The target is Grifin, from placental mammals (Eutheria); the sequence shown may be just one domain of the protein.

Target sequence: MALQFEAFCAGGLAPGWSLTVQGHADAGEDKFEINFLTDAGDIAFHVKPRFSSATVVGNAFQGGRWGQEEVSSVFPLTLGEPFEVEVSADTEHFHIYAQEQKVLQFPHRHRPLATITRVRVLSDHQLAQVELAKRGLSWGDGGY

Starting minibinder: MRIIISQKFTGSDEPFNIILDFEDVDYIQFIFKGKVDDEDKYFSVEIYRDENGEYGADLYEIDPDNLDKPLKELKIKKIEKER

The two are predicted to dock like this:
């Protein structure tokens, strides 16, 4: 898989960050993943749609080893079709949506979040758009 | 603050869009792959906020075998801000 996009922000991850990737699933199975990386080079969060098993997998790599996989069978992606994948972070979890459908919730395994300073998008699929957003937490602007 | 970078690469029918939508971010660097004349090339963008609160950016073509190595600086024609 080829690096398509990498961002570095020295201030690191905080609640309110999100990444949205849009592309077209043309390159075959299991040719797309997103990794959030620490300054030390650990993978704080790895997420990979697996077309081969119709699952989305989340994990982390730290201390020289992979942790326990979190696996979702909610898989709204189709080879040969446009796709949209969003990963967002709040104080407790990464949240993964595909095709605007909730797919996976992954508890943070790496803290402090501010040490997670890079995100990489690896893909053989053609990408059309990458949106990286950082907003304050807006879980109700005085509503709830 | 929202910054939109839209780039049409030679050999592509569609522009590749990078959208940065952030508050209180002083610096971000990103690397992306583009296709120029049917060859894959890599580019690096640095976006920074100066002491006056204004955003600036630098664009480089970089070495595909060493993504830390700039090959040449390219001109950025337009940076759009939404308020």
């Amino acid at each position: 898989m080829a690096l398509q996009f990498e961002a570095f922000c020295a201030g690191g991850l905080a609640p309110g960050w999100s990444l949205t990737v849009q592309g077209h699933a043309d390159a075959g199975e299991d040719k797309f993943e997103i990794n959030f990386l620490t300054d030390a080079g650990d993978i704080a969060f790895h997420v990979k749609p697996r077309f081969s098993s119709a699952t989305v997998v989340g994990n982390a790599f730290q201390g020289g080893r992979w942790g326990q996989e979190e696996v979702s069978s909610v898989f709204p992606l189709t080879l040969g079709e446009p796709f949209e994948v969003e990963v967002s972070a709040d104080t407790e979890h990464f949240h993964i949506y595909a095709q605007e459908q909730k797919v996976l919730q992954f508890p943070h395994r790496h803290r402090p979040l501010a040490t997670i300073t890079r995100v990489r998008v690896l893909s053989d699929h053609q990408l059309a758009q990458v949106e990286l957003a950082k907003r304050g937490l807006s879980w109700g602007d005085g509503g709830y | 603050m929202r910054i939109i970078i839209s780039q049409k690469f030679t050999g592509s029918d569609e522009p590749f869009n990078i959208i940065l939508d952030f508050e209180d971010v002083d610096y971000i660097q990103f690397i992306f792959k583009g296709k120029v004349d049917d060859e894959d090339k890599y580019f690096s963008v640095e976006i920074y906020r100066d002491e006056n609160g204004e955003y600036g950016a630098d664009l480089y073509e970089i070495d595909p075998d060493n993504l830390d190595k700039p090959l040449k600086e390219l001109k950025i024609k337009k940076i759009e801000k939404e308020r």

All structures and binding outcomes here are computed predictions, not measurements.

## Positions 12 and 73

What happens when the binder takes S to A at position 12 and E to K at position 73? The modelled interaction stays about the same, so the starting design remains the template, the best design so far. Loop residue S12 only grazes the target's Q126, and neither new residue makes a lasting contact.

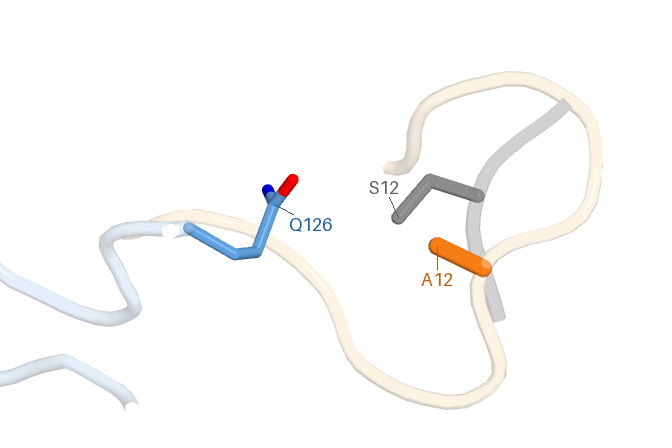
S to A at position 12 near the target's Q126, with the old side chain gray, the new one orange and target residues blue. Here and below, any dashes link polar atoms that lie close in one sampled model; the text goes by what most predictions agree on, which may be fewer bonds.

## Positions 23 and 28

How does the binder fare with E to A at position 23 and I to F at position 28? This mutant is expected to be a weaker binder. On strand 3, F28 presses against the target's A7, F8, C9, W17 and L132, where I28 made only glancing contact. However, loop position 23 loses its backbone hydrogen bond to the target's K134. More contact need not mean a better fit.

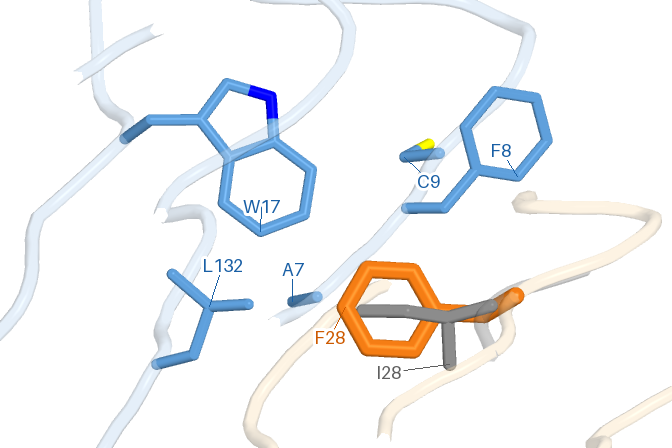
I to F at position 28, with the target's A7, F8, C9, W17 and L132.

## Positions 22 and 23

What about F to D at position 22 with E to D at position 23? The modelled interaction is essentially unchanged, and the template stays. This loop loosens its hold on the target's K134 as the binder shifts. New contacts, including a backbone hydrogen bond from the binder's D26 to the target's F8, may compensate.

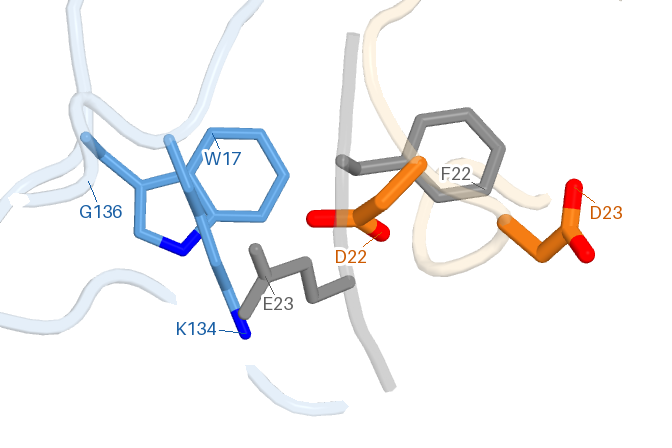
F to D at position 22 and E to D at position 23, with the target's W17, K134 and G136.

## Positions 16 and 42

What follows from F to L at position 16 and Y to L at position 42? The pair is computed to be unfavorable. On strand 2, F16 lies against the target's L127 through V130, but the smaller leucine misses V130. On strand 4, L42 loses both the packing and the hydrogen bond that tyrosine made with the target's L3. Either loss could matter.

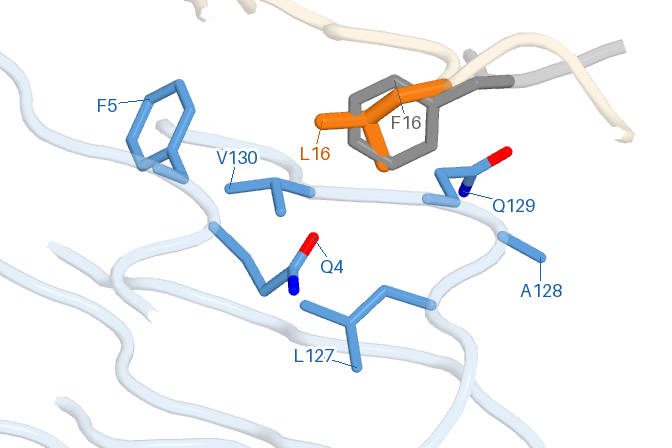
F to L at position 16, with the target's L127, A128, Q129 and V130.

## Positions 18 and 19

How does strand 2 respond to I to K at position 18 and I to L at position 19? The modelled interaction gets weaker, and the mutant cannot be placed reliably on the target. In the template, I18 rests on the target's F5, while I19 forms backbone hydrogen bonds with its V130 and L132. A charge beside F5 may be costly, and leucine favors strands less than isoleucine does.

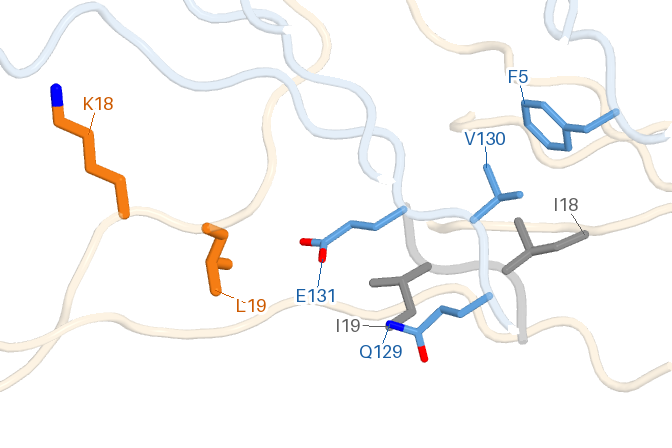
I to K at position 18 and I to L at position 19, laid onto the template's pose beside the target's F5, Q129, V130 and E131.

## Positions 22 and 79

What do F to D at position 22 and I to L at position 79 bring? This mutant is expected to be a stronger binder and becomes the template. Like the phenylalanine before it, D22 lies against the target's K134, but its negative charge may suit that lysine better. Strand 3 gains packing against the target's C9, L132 and E6, although the binder's D21 loses a salt bridge to the target's R135. Position 79 stays clear of the target, but an indirect contribution is possible.

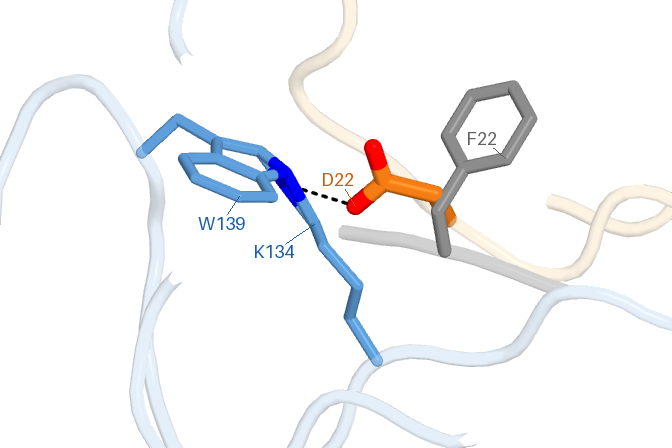
F to D at position 22, with the target's K134 and W139.

## Positions 12 and 32

What is the effect of S to F at position 12 and F to L at position 32? Together they are computed to be highly unfavorable. F12 finds no stable contact, while L32 sits closer against the target's F5 than F32 did. The binder moves, and its F16 comes away from the target's L127, A128 and Q129, which plausibly outweighs that gain.

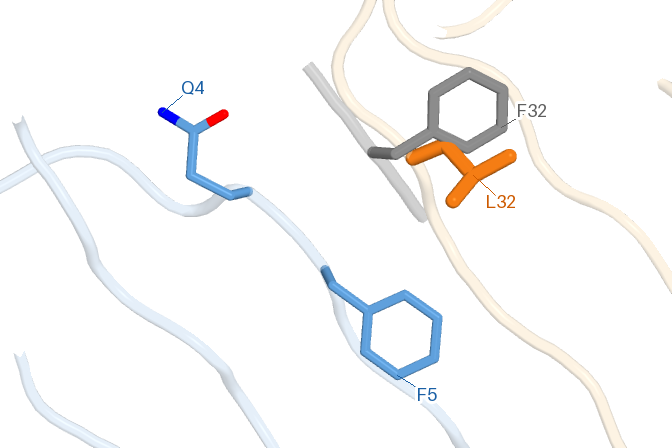
F to L at position 32, with the target's Q4 and F5.

## Positions 28 and 29

Where do I to V at position 28 and Q to S at position 29 lead? The modelled interaction gets much weaker. Position 28 moves from the target's C9 to its F5 and A7, and the backbone at position 29 pairs with the target's E6 instead of F8. Strand 3 has slipped two residues out of register, apparently at the cost of the binder's F30 packing against A7 and L132.

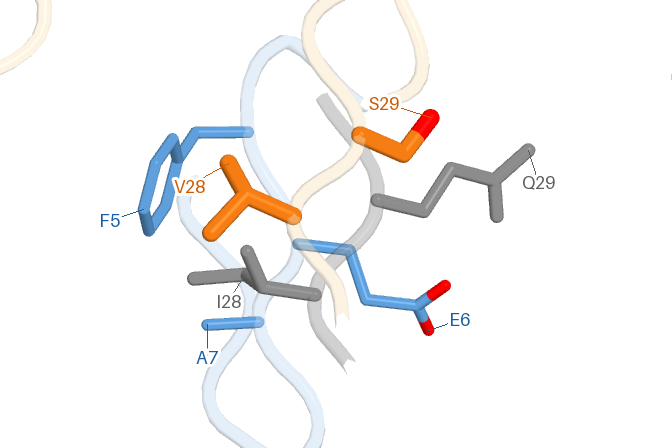
I to V at position 28 and Q to S at position 29, with the template laid onto the new pose beside the target's F5, E6 and A7.

## Positions 29 and 30

And Q to R at position 29 with F to L at position 30? A weaker binder is expected. Again the backbone at position 29 switches from the target's F8 to E6. F30 covered the target's F5, A7 and L132, whereas L30 meets L3 and F5. The larger ring may help hold the strand in place, though its role is not isolated.

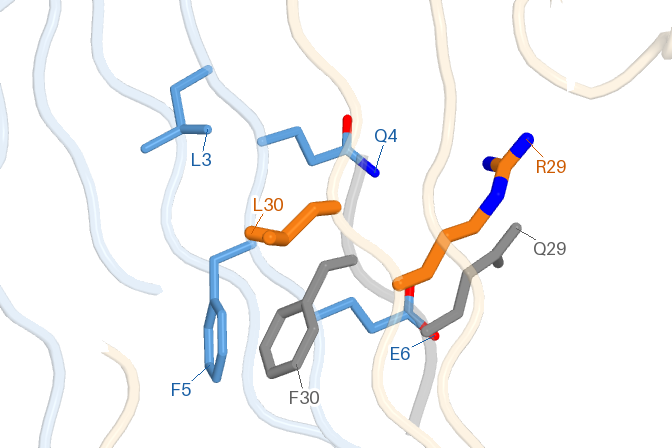
Q to R at position 29 and F to L at position 30, with the template laid onto the new pose beside the target's L3, Q4, F5 and E6.

## Positions 24 and 27

What comes of D to S at position 24 and Y to K at position 27? The modelled interaction gets far weaker. S24 merely brushes the target's C9. Y27 packed against the target's F8, and K27 makes a backbone hydrogen bond there instead. Further along, the binder's F30 loses the target's A7 and its K33 loses Q4, suggesting a disturbance throughout strand 3.

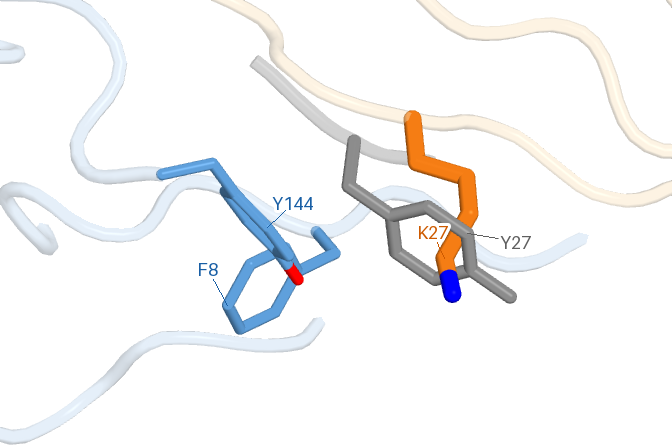
Y to K at position 27, with the template laid onto the new pose beside the target's F8 and Y144.

## Positions 22 and 29

What changes with D to T at position 22 and Q to E at position 29? The pair is computed to be roughly neutral and is not kept. E29 preserves the backbone bond to the target's F8. T22 leans on the target's W17, while the binder's D24 takes over at K134. The binder's Y27 and Y42 lose their packing, so those contacts may be dispensable.

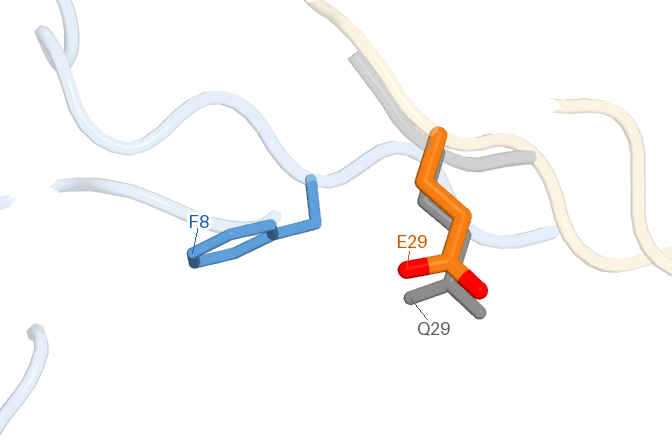
Q to E at position 29, with the target's F8.

## Positions 2 and 73

How do R to K at position 2 and E to K at position 73 play out? This mutant is expected to bind more weakly. R2, on strand 1, only skimmed the target's E131, and neither lysine makes a lasting contact. Yet the binder shifts, breaking backbone bonds from its D21 and Q29 to the target's K134 and F8. The local contacts do not explain why.

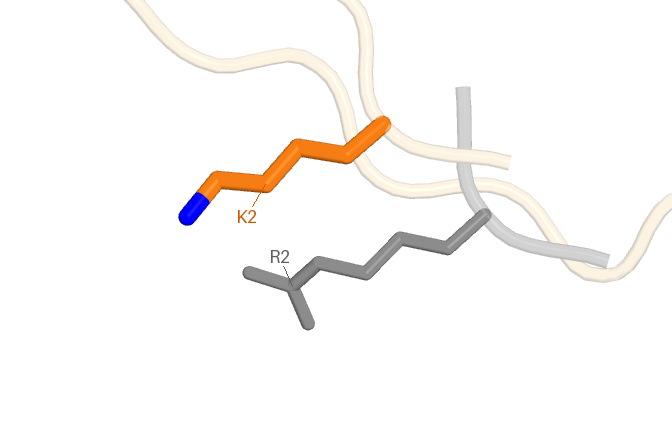
R to K at position 2, with the template laid onto the new pose and no target residue close enough to draw.

## Positions 31 and 42

What results from I to F at position 31 and Y to V at position 42? The combination is computed to be very unfavorable. I31 paired with the target's E6, but F31 pairs with Q4 and rests on L3, another two-residue slip. V42 loses tyrosine's contacts with L3, though the previous loss of those contacts at no net cost makes the slip the likelier cause.

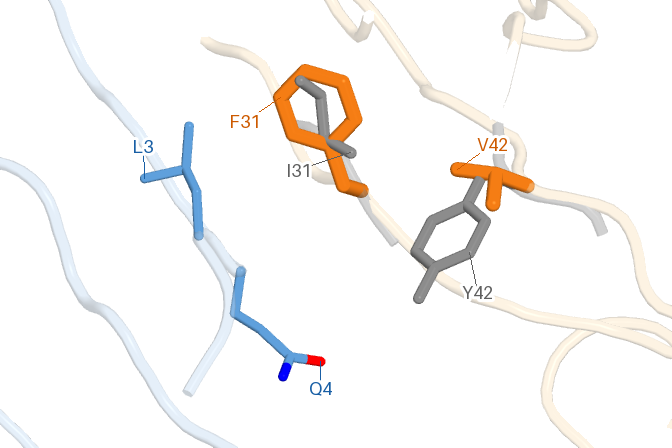
I to F at position 31 and Y to V at position 42, with the template laid onto the new pose beside the target's L3 and Q4.

## Positions 12 and 19

What about S to E at position 12 and I to K at position 19? A much weaker binder is expected. E12, like serine, hardly reaches the target's Q126. K19 keeps the backbone bonds to the target's V130 and L132 and lies against its oppositely charged E131, but loses packing on Q129. The binder shifts and its Q29 releases the target's F8. A branched, strand-favoring side chain may matter more here than charge pairing.

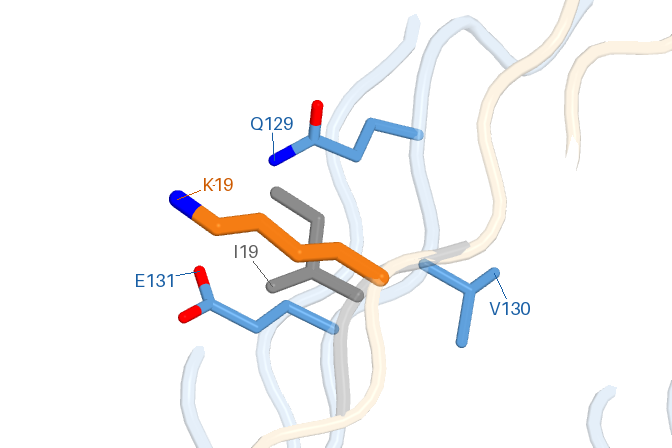
I to K at position 19, with the target's Q129, V130 and E131.

## Positions 34 and 80

How does the binder respond to G to Q at position 34 and E to K at position 80? The modelled interaction gets stronger, and this mutant becomes the template. G34, on strand 3, had no side chain to offer, whereas Q34 hydrogen-bonds to the target's Q126. That bond is a plausible reason, despite some packing lost at the target's Q129 and E6. K80 makes no lasting contact, but its contribution cannot be separated.

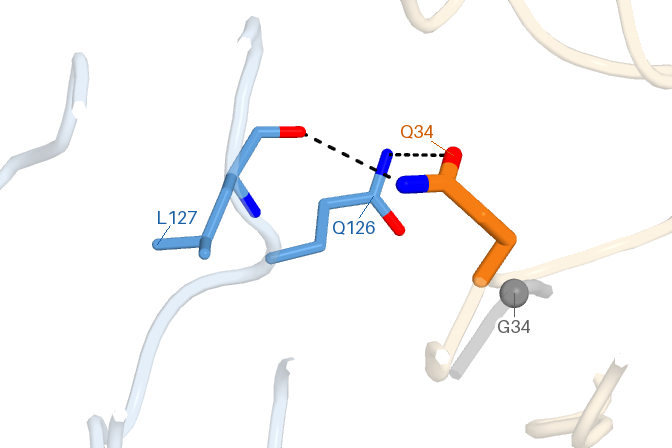
G to Q at position 34, with the target's Q126 and L127.

## Positions 16 and 31

What happens with F to Y at position 16 and I to F at position 31? The modelled interaction gets much weaker. Y16 loses phenylalanine's contacts with the target's L127, A128 and V130, perhaps because its hydroxyl fits poorly there. F31 again pairs with the target's Q4 instead of E6, and the binder's F30 leaves the target's L132.

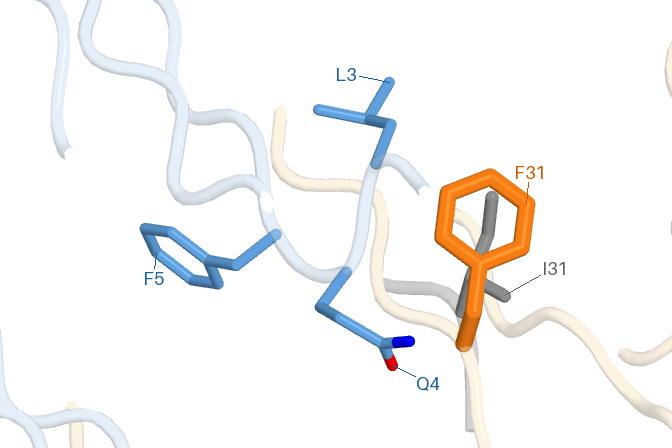
I to F at position 31, with the template laid onto the new pose beside the target's L3, Q4 and F5.

## What the predictions favor

The best design carries F to D at position 22, G to Q at position 34, I to L at position 79 and E to K at position 80. It is expected to be a much stronger binder than the starting design.

Final sequence: MRIIISQKFTGSDEPFNIILDDEDVDYIQFIFKQKVDDEDKYFSVEIYRDENGEYGADLYEIDPDNLDKPLKELKIKKLKKER

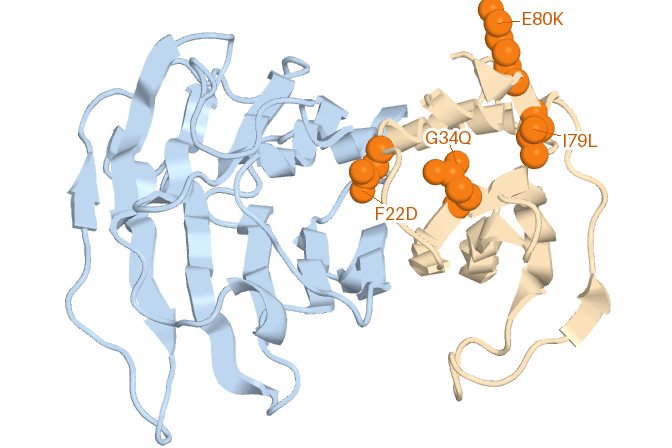
The final complex, with the target pale blue, the binder pale orange and side chains that differ from the start as orange spheres.

The predictions favor a binder that pairs backbones with two target strands. Binder positions 17, 19 and 21 follow the target's A128 to K134, while positions 29, 31 and 33 meet its F8, E6 and Q4.

Hydrophobic side chains appear to support this pairing: phenylalanine at 16 against the target's L127, A128 and V130, phenylalanine at 30 against its F5, A7 and L132, and isoleucine at 18, 19, 28 and 31. Polar residues suit the edges, with aspartate at 22 beside the target's K134 and glutamine at 34 reaching its Q126.

The predictions disfavor mutants that put lysine at 18, 19 or 27, replace the phenylalanine at 16, 30 or 32, or place a ring at 31, although each was tried only alongside another substitution. Above all, they favor keeping strand 3 in register, since new contacts gained by sliding it generally accompany weaker modelled binding.